# Mutating a minibinder against a flavodoxin-like domain

The surface this binder covers is mostly helical, with a short loop of serine, asparagine and glycine at one edge. Alanine, leucine and phenylalanine offer nonpolar footholds among polar and charged side chains. It belongs to the flavodoxin-like domain of the bifunctional cytochrome P450/NADPH–P450 reductase of *Fusarium oxysporum*.

The target sequence: MAIFYGSNSGTCEALANRLASDAPSHGFSATTVGPLDQAKQNLPEDRPVVIVTASYEGQPPSNAAHFIKWMEDLDGNDMEKVSYAVFACGHHDWVETFHRIPKLVDSTLEKRGGTRLVPMGSADAATSDMFSDFEAWEDIVL

The starting minibinder, 66 residues long: SRYRMRLVFLPDGSRFYHWIREQNGRDILHVLFFPAGEENRRFKFVVPADRVRSVADIVRLVEARR

A model of the two together, with the target as the first chain:
């Protein structure tokens, strides 16, 4: 499993590291974790890809901006060998831009022929906390 | 659960996330630390969970590594 995070505040990075610590006991012995910009033009095709990212006022995290720009340049079925899942970190206080970046990643990978492994997970401010939302989604993805 | 991720704030505004994961029959505490205003200096470490009795022990381990 290859895990990539987009994070300004460190929350998505922490969730990605939590997933990486859990994954080996579920059969993902070759699990890696890194910033999302490291996946620009380099998404693995030989293992599941998990992306844990957020929007900040509708904009990408600073360590994901180059990846998002690269996604805009994709064409046809460029992602046909990629299997992926996305988790959206964040708050609902930006109603018009709520989860814009995670939604963009999830829909673009699908549009370009990628295989969505599970529906996009998201933090919901109506639940107890973001960690509970993530744990519930993690149980599905693993 | 004791495996649940938790967030702790220090008086200076620094913060860390911690959780426990079982590896090879042993519980391992994972810590990810973010220094206030210097998040590029963030770091991660692990210790056996039986060496930690409270959050205060984790704070001591974090401060020794800063």
């Amino acid at each position: 499993m290859a895990i990539f995070y987009g994070s300004n505040s460190g929350t998505c990075e922490a969730l990605a590291n939590r997933l990486a610590s859990d994954a080996p006991s579920h059969g993902f012995s070759a699990t890696t974790v890194g910033p999302l910009d490291q996946a620009k033009q380099n998404l693995p095709e030989d293992r599941p890809v998990v992306i844990v990212t957020a929007s900040y006022e509708g904009q990408p995290p600073s360590n994901a901006a180059h990846f998002i720009k690269w996604m805009e340049d994709l064409d046809g079925n460029d992602m046909e060998k990629v299997s992926y899942a996305v988790f959206a970190c964040g708050h609902h206080d930006w109603v018009e831009t709520f989860h814009r970046i995670p939604k963009l990643v999830d829909s673009t990978l699908e549009k370009r022929g990628g295989t969505r492994l599970v529906p996009m997970g998201s933090a919901d401010a109506a639940t107890s906390d973001m960690f509970s939302d993530f744990e519930a989604w993690e149980d599905i993805v693993l | 659960s004791r495996y649940r991720m938790r967030l702790v704030f220090l008086p200076d505004g620094s913060r860390f996330y911690h959780w426990i994961r079982e590896q090879n029959g042993r519980d391992i505490l994972h810590v990810l630390f973010f220094p206030a205003g210097e998040e590029n200096r963030r770091f991660k470490f692990v210790v056996p969970a039986d060496r930690v009795r409270s959050v205060a022990d984790i704070v001591r381990l974090v401060e020794a590594r800063r």

All structures and binding effects described here are predicted by computation rather than measured in a laboratory. Each trial mutates the template, meaning the best design so far, and is compared with it.

## Met5Tyr + Arg42Val

What happens when Met5Tyr + Arg42Val puts a ring in a binder loop and removes a charge from strand 4?

The variant is a poorer predicted binder, so the starting design remains the template. Neither can be placed reliably on the target, leaving no contacts to explain the difference.

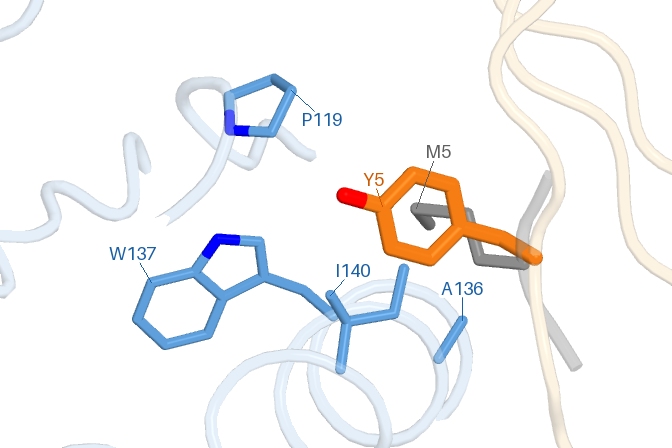
Met5Tyr near target Pro119, Ala136, Trp137 and Ile140, with the old side chain overlaid in gray, the new one in orange and target residues in blue. In every panel, a dashed line is a polar contact in that particular model; the text follows the consensus of the predictions, so the two can differ.

## Arg4Tyr + Tyr17Gln

How does Arg4Tyr + Tyr17Gln fare, adding a ring to that loop and taking one from strand 2?

It is computed to be unfavorable and is dropped. The binding geometry is uncertain before and after, so neither mutation can be singled out.

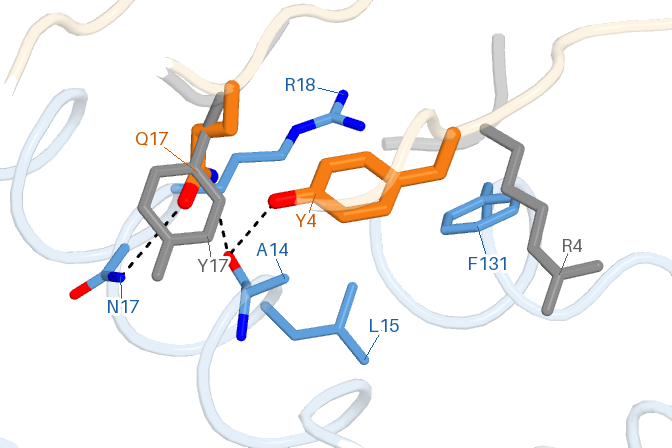
Arg4Tyr + Tyr17Gln overlaid near target Ala14, Leu15, Asn17, Arg18 and Phe131.

## Leu32Arg + Arg42Lys

What does Leu32Arg + Arg42Lys do on strands 3 and 4?

The pair is predicted to be damaging and is not kept. Replacing leucine with a charged residue is the larger chemical change, but no dependable model of the complex ties the result to it.

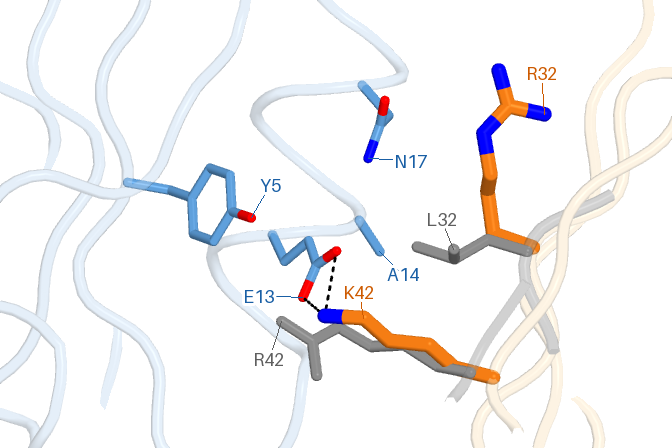
Leu32Arg + Arg42Lys with target Tyr5, Glu13, Ala14 and Asn17.

## Trp19Gln + Arg21Met

What follows when Trp19Gln + Arg21Met removes an indole ring and a positive charge from strand 2?

A poorer predicted binder results, and the template stands. The binder's placement remains unresolved, as does the cause.

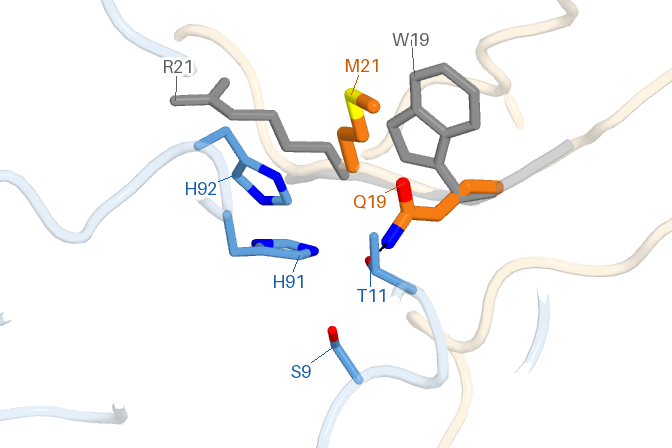
Trp19Gln + Arg21Met overlaid near target Ser9, Thr11, His91 and His92.

## Leu7Trp + Tyr17Leu

Does it matter if Leu7Trp + Tyr17Leu shifts aromatic bulk from strand 2 to strand 1?

The shift is computed to be unfavorable and is discarded. Again, no contacts are trustworthy enough to interpret.

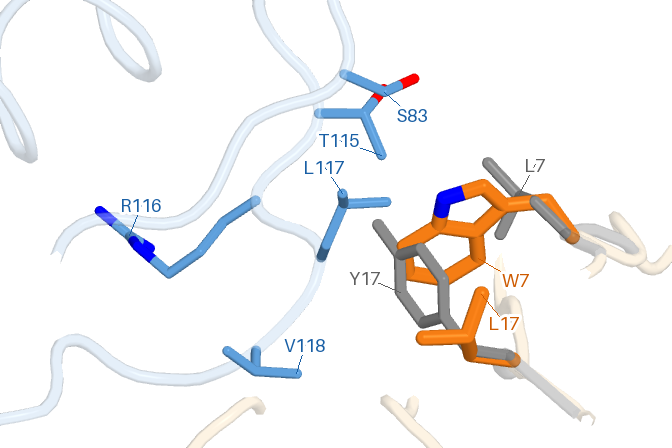
Leu7Trp + Tyr17Leu overlaid near target Ser83, Thr115, Arg116, Leu117 and Val118.

## Arg4His + Arg21Phe

What is the effect of trading arginines for rings in Arg4His + Arg21Phe?

The trade is predicted to be damaging, so the template is unchanged. Reducing positive charge in the loop and strand 2 this way still yields no well-defined complex.

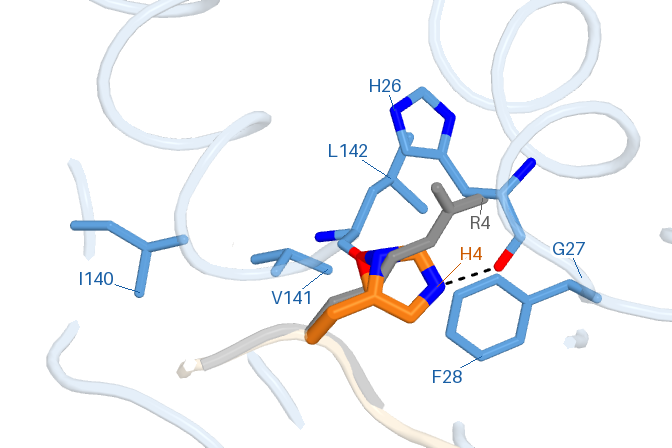
Arg4His overlaid near target His26, Gly27, Phe28 and Ile140.

## Arg4Asn + Met5Trp

How does the binder respond to the adjacent loop mutations Arg4Asn + Met5Trp?

It becomes a poorer predicted binder, and both are set aside. The loop loses a charge and gains a bulky ring, but where it meets the target is unclear.

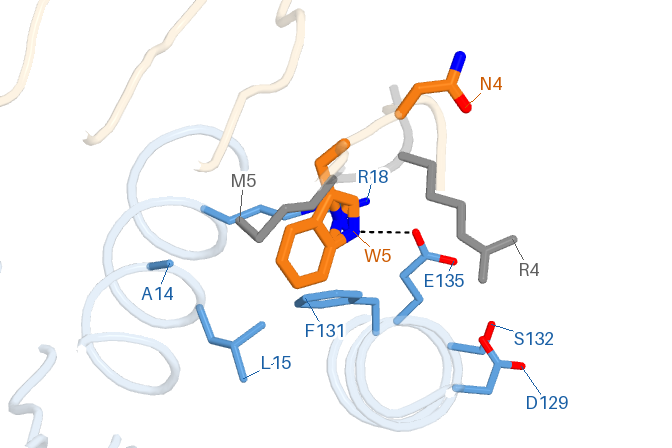
Arg4Asn + Met5Trp with target Ala14, Leu15, Arg18, Phe131 and Glu135.

## Tyr17Phe + Arg42Gln

What comes of Tyr17Phe + Arg42Gln, which removes a hydroxyl from strand 2 and a charge from strand 4?

The pair is predicted to be tolerated, about level with the template, which stays. Since neither design docks convincingly, this says little about what those groups do in a formed interface.

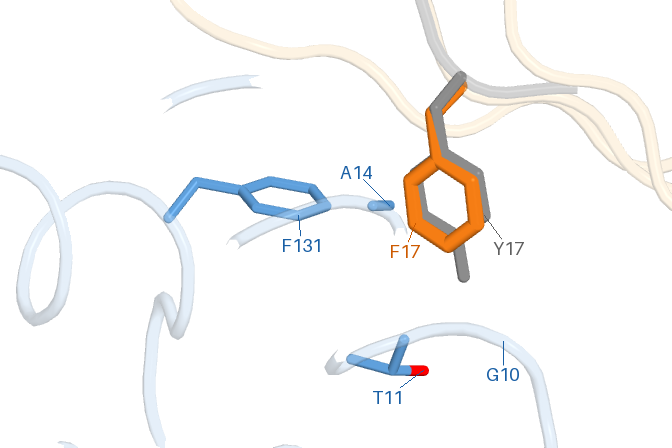
Tyr17Phe with target Gly10, Thr11, Ala14 and Phe131.

## Arg21Ala + Arg51Glu

What happens when Arg21Ala + Arg51Glu shortens a strand 2 side chain and reverses a loop charge?

The variant is a far better predicted binder and becomes the template. It now has a credible position on the target, with binder Ala21 resting against target Ser21, while binder Glu51 makes no lasting contact.

A methyl group plausibly lets the strand lie close to the helix, where a long arginine could crowd it or be repelled by target Arg18. That fits the poorer variants carrying methionine or phenylalanine here. However, Arg51Glu could contribute through overall charge or the fold, and the trial does not separate the mutations.

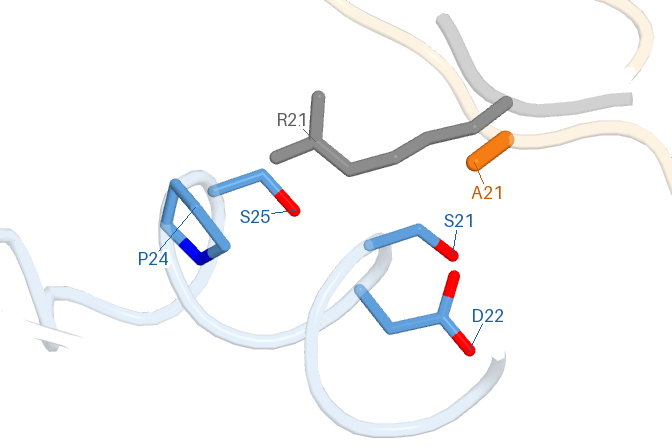
Arg21Ala with target Ser21, Asp22, Pro24 and Ser25.

## Leu32Ala + Asp50Ser

How do the smaller side chains of Leu32Ala + Asp50Ser compare?

They are computed to be unfavorable and are not adopted. Binder Leu32 reaches from strand 3 to target Glu13 and Ala14, and alanine loses that packing. This is the likelier cause, since binder position 50 has no persistent contact in either form.

Elsewhere, backbone hydrogen bonds from binder Tyr3 to target Arg18 and from binder Met5 to target Glu135 disappear. Binder Arg4 gains a salt bridge to target Asp22, but also presses against the like-charged target Arg18.

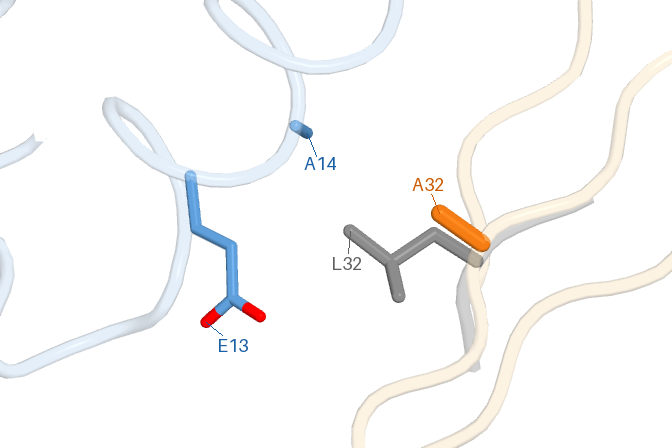
Leu32Ala with target Glu13 and Ala14.

## Arg15Ser + His30Ser

What does Arg15Ser + His30Ser do on strands 2 and 3?

It gives a far poorer predicted binder, and the template is retained. Binder Arg15 hydrogen-bonds to the backbone of target Ser9, and binder His30 lies against target Ser21. Serine, apparently too short, keeps neither contact. The backbone bond from binder Met5 to target Glu135 also goes, and new contacts by binder Ser1 and Tyr3 do not compensate.

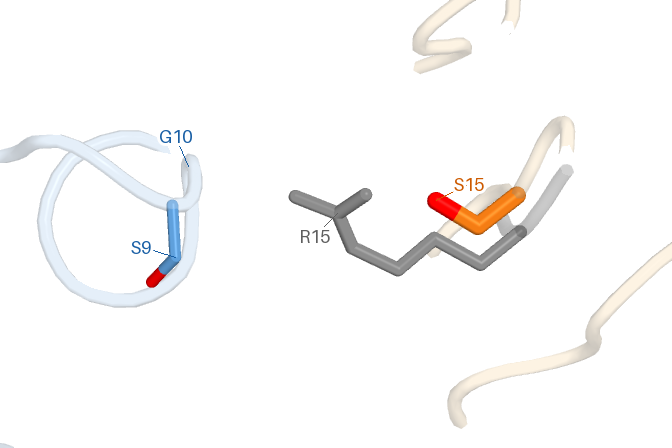
Arg15Ser with target Ser9 and Gly10.

## Ala36Asp + Val47Ile

Does Ala36Asp + Val47Ile, in a loop and strand 4, make a difference?

The variant is probably a poorer predicted binder and is left behind. Neither position steadily touches the target, so any effect seems indirect. Binder Met5 and Arg42 lose packing against target Leu15 and Glu13, respectively, while binder Ser1 settles against target Glu135.

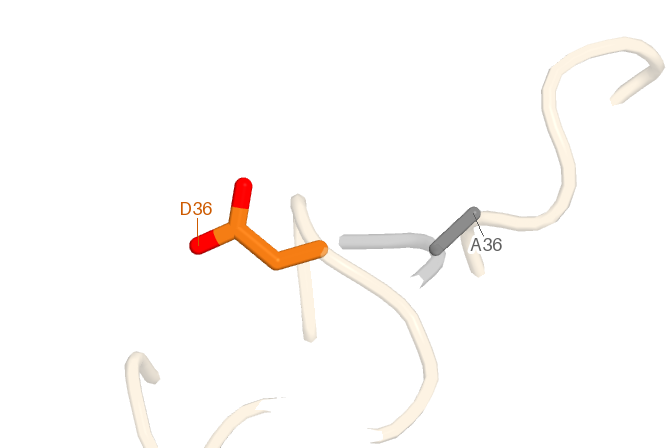
Ala36Asp, with no target residue close enough to draw.

## Met5Tyr + Arg42Lys

How does this template respond to Met5Tyr + Arg42Lys?

The pair is predicted to be severely damaging and is rejected. In the template, binder Met5 nestles among target Ala14, Leu15, Arg18 and Phe131, and binder Arg42 forms a salt bridge with target Glu13. The variant has no reliable placement at all.

Lysine preserves the charge, so suspicion falls on tyrosine, whose rigid ring may not fit where flexible methionine does. The earlier aromatic replacements of Met5 agree, though none is tested alone.

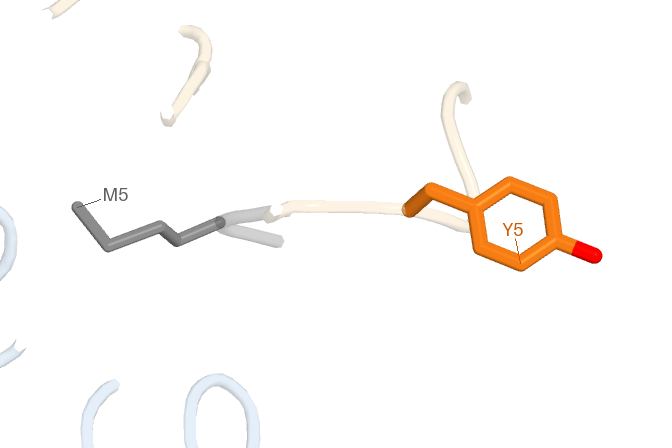
Met5Tyr in overlay, with no target residue close enough to draw.

## Trp19Asp + Ala21Asn

What follows when Trp19Asp + Ala21Asn makes strand 2 more polar?

The change is computed to be strongly unfavorable, and the template holds. Binder Trp19 spreads over target Asn17 and Arg18 and hydrogen-bonds to target Ser21, which binder Ala21 also touches. After mutation, the complex is no longer well defined. Aspartate lacks the indole's broad surface, and asparagine may crowd the helix; either could be responsible.

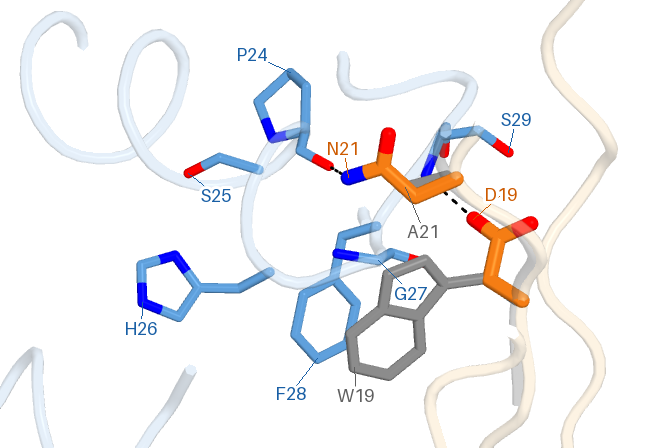
Trp19Asp + Ala21Asn overlaid near target Pro24 through Ser29.

## Tyr3Arg + Asn40Ser

What is the effect of the loop mutations Tyr3Arg + Asn40Ser?

Together they are predicted to be advantageous, and both enter the template. Binder Arg3 keeps the backbone hydrogen bond that tyrosine makes to target Arg18, and binder position 40 has no stable contact either way. The contacts do not explain the gain.

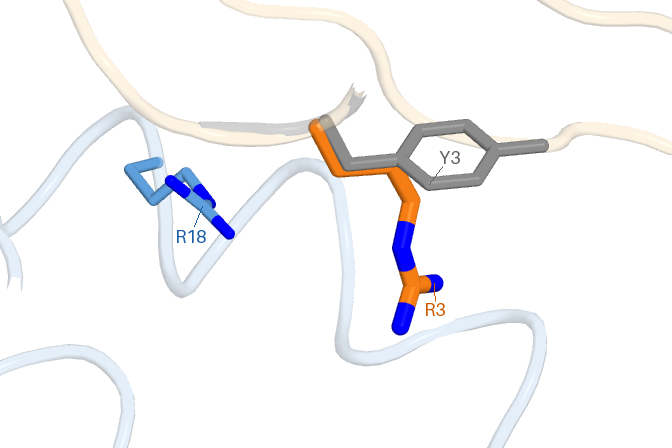
Tyr3Arg with target Arg18.

## Leu7Pro + Tyr17Phe

How does Leu7Pro + Tyr17Phe fare on strands 1 and 2?

This is a far poorer predicted binder and is not carried forward. Proline loses the packing of binder Leu7 against target Phe131 and, lacking a backbone NH, may disturb the sheet. Binder Phe17 still covers target Gly10, Thr11 and Ala14, but loses tyrosine's hydrogen bond to target Thr11 and its contact with target Phe131.

Contacts also rearrange elsewhere, including a new salt bridge from binder Arg4 to target Asp129. The earlier tolerated pair containing Tyr17Phe points toward proline, but only weakly, because that complex is uncertain.

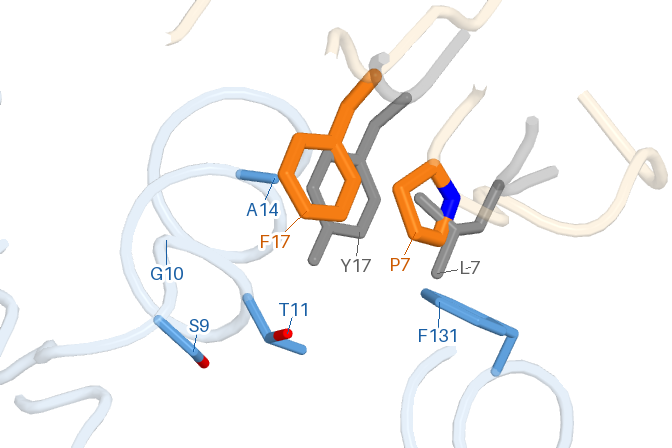
Leu7Pro + Tyr17Phe with target Ser9, Gly10, Thr11, Ala14 and Phe131.

## Glu39Ser + Arg41Ser

What happens when Glu39Ser + Arg41Ser removes opposite charges from one loop?

The pair is computed to be favorable and joins the template. Binder Glu39 only grazes target Asn8, whereas Ser39 packs against it. Binder Ser41 hydrogen-bonds to target Glu13 through both backbone and side chain, where arginine has no steady contact. Binder Arg42 gives up its packing and salt bridge with that glutamate. Small polar residues may let the loop sit closer, outweighing the lost ion pair.

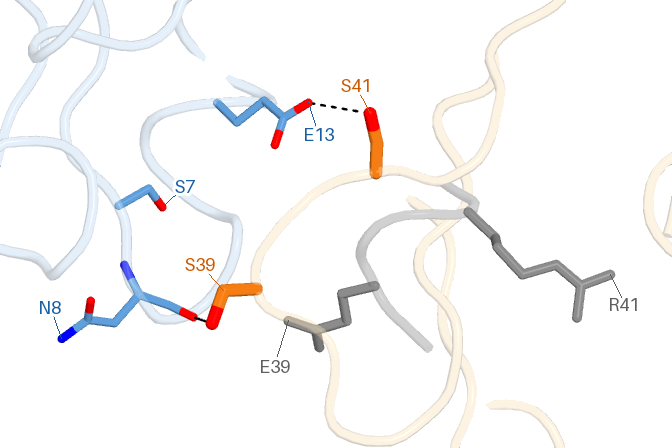
Glu39Ser + Arg41Ser overlaid near target Ser7, Asn8 and Glu13.

## Tyr3Arg + Arg21Ala + Glu39Ser + Asn40Ser + Arg41Ser + Arg51Glu

The best design overall carries these six mutations. It is a far better predicted binder than the start, and its interface is modelled with moderate confidence.

Its sequence: SRRRMRLVFLPDGSRFYHWIAEQNGRDILHVLFFPAGESSSRFKFVVPADEVRSVADIVRLVEARR

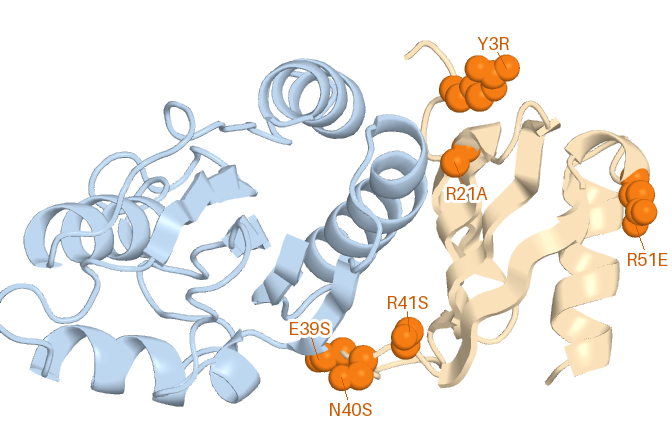
The whole final complex, with the target pale blue, the binder pale orange and side chains that differ from the start as orange spheres.

## What this target wants from a binder

The predictions favor a sheet lying close against the target's helical surface. On strand 2, that means a small residue such as Ala21 opposite target Ser21, a broad Trp19 over target Asn17 and Arg18, and Tyr17 both packing and hydrogen-bonding at target Thr11. A long donor, binder Arg15, reaches the backbone of target Ser9.

Around this strand, the models favor flexible, nonpolar Met5 in the binder beside target Ala14 and Phe131. Binder His30, Leu32 and Phe34 supply packing from strand 3, and binder Lys44 hydrogen-bonds to target Asn17, although positions 34 and 44 are untested. Small polar residues at binder positions 39 and 41 suit target Asn8 and Glu13.

The predictions disfavor aromatic rings at binder position 5, proline at 7, larger residues at 21, and shortened side chains at 15, 19, 30 or 32. Because every trial pairs its mutations, these preferences for individual positions remain inferences.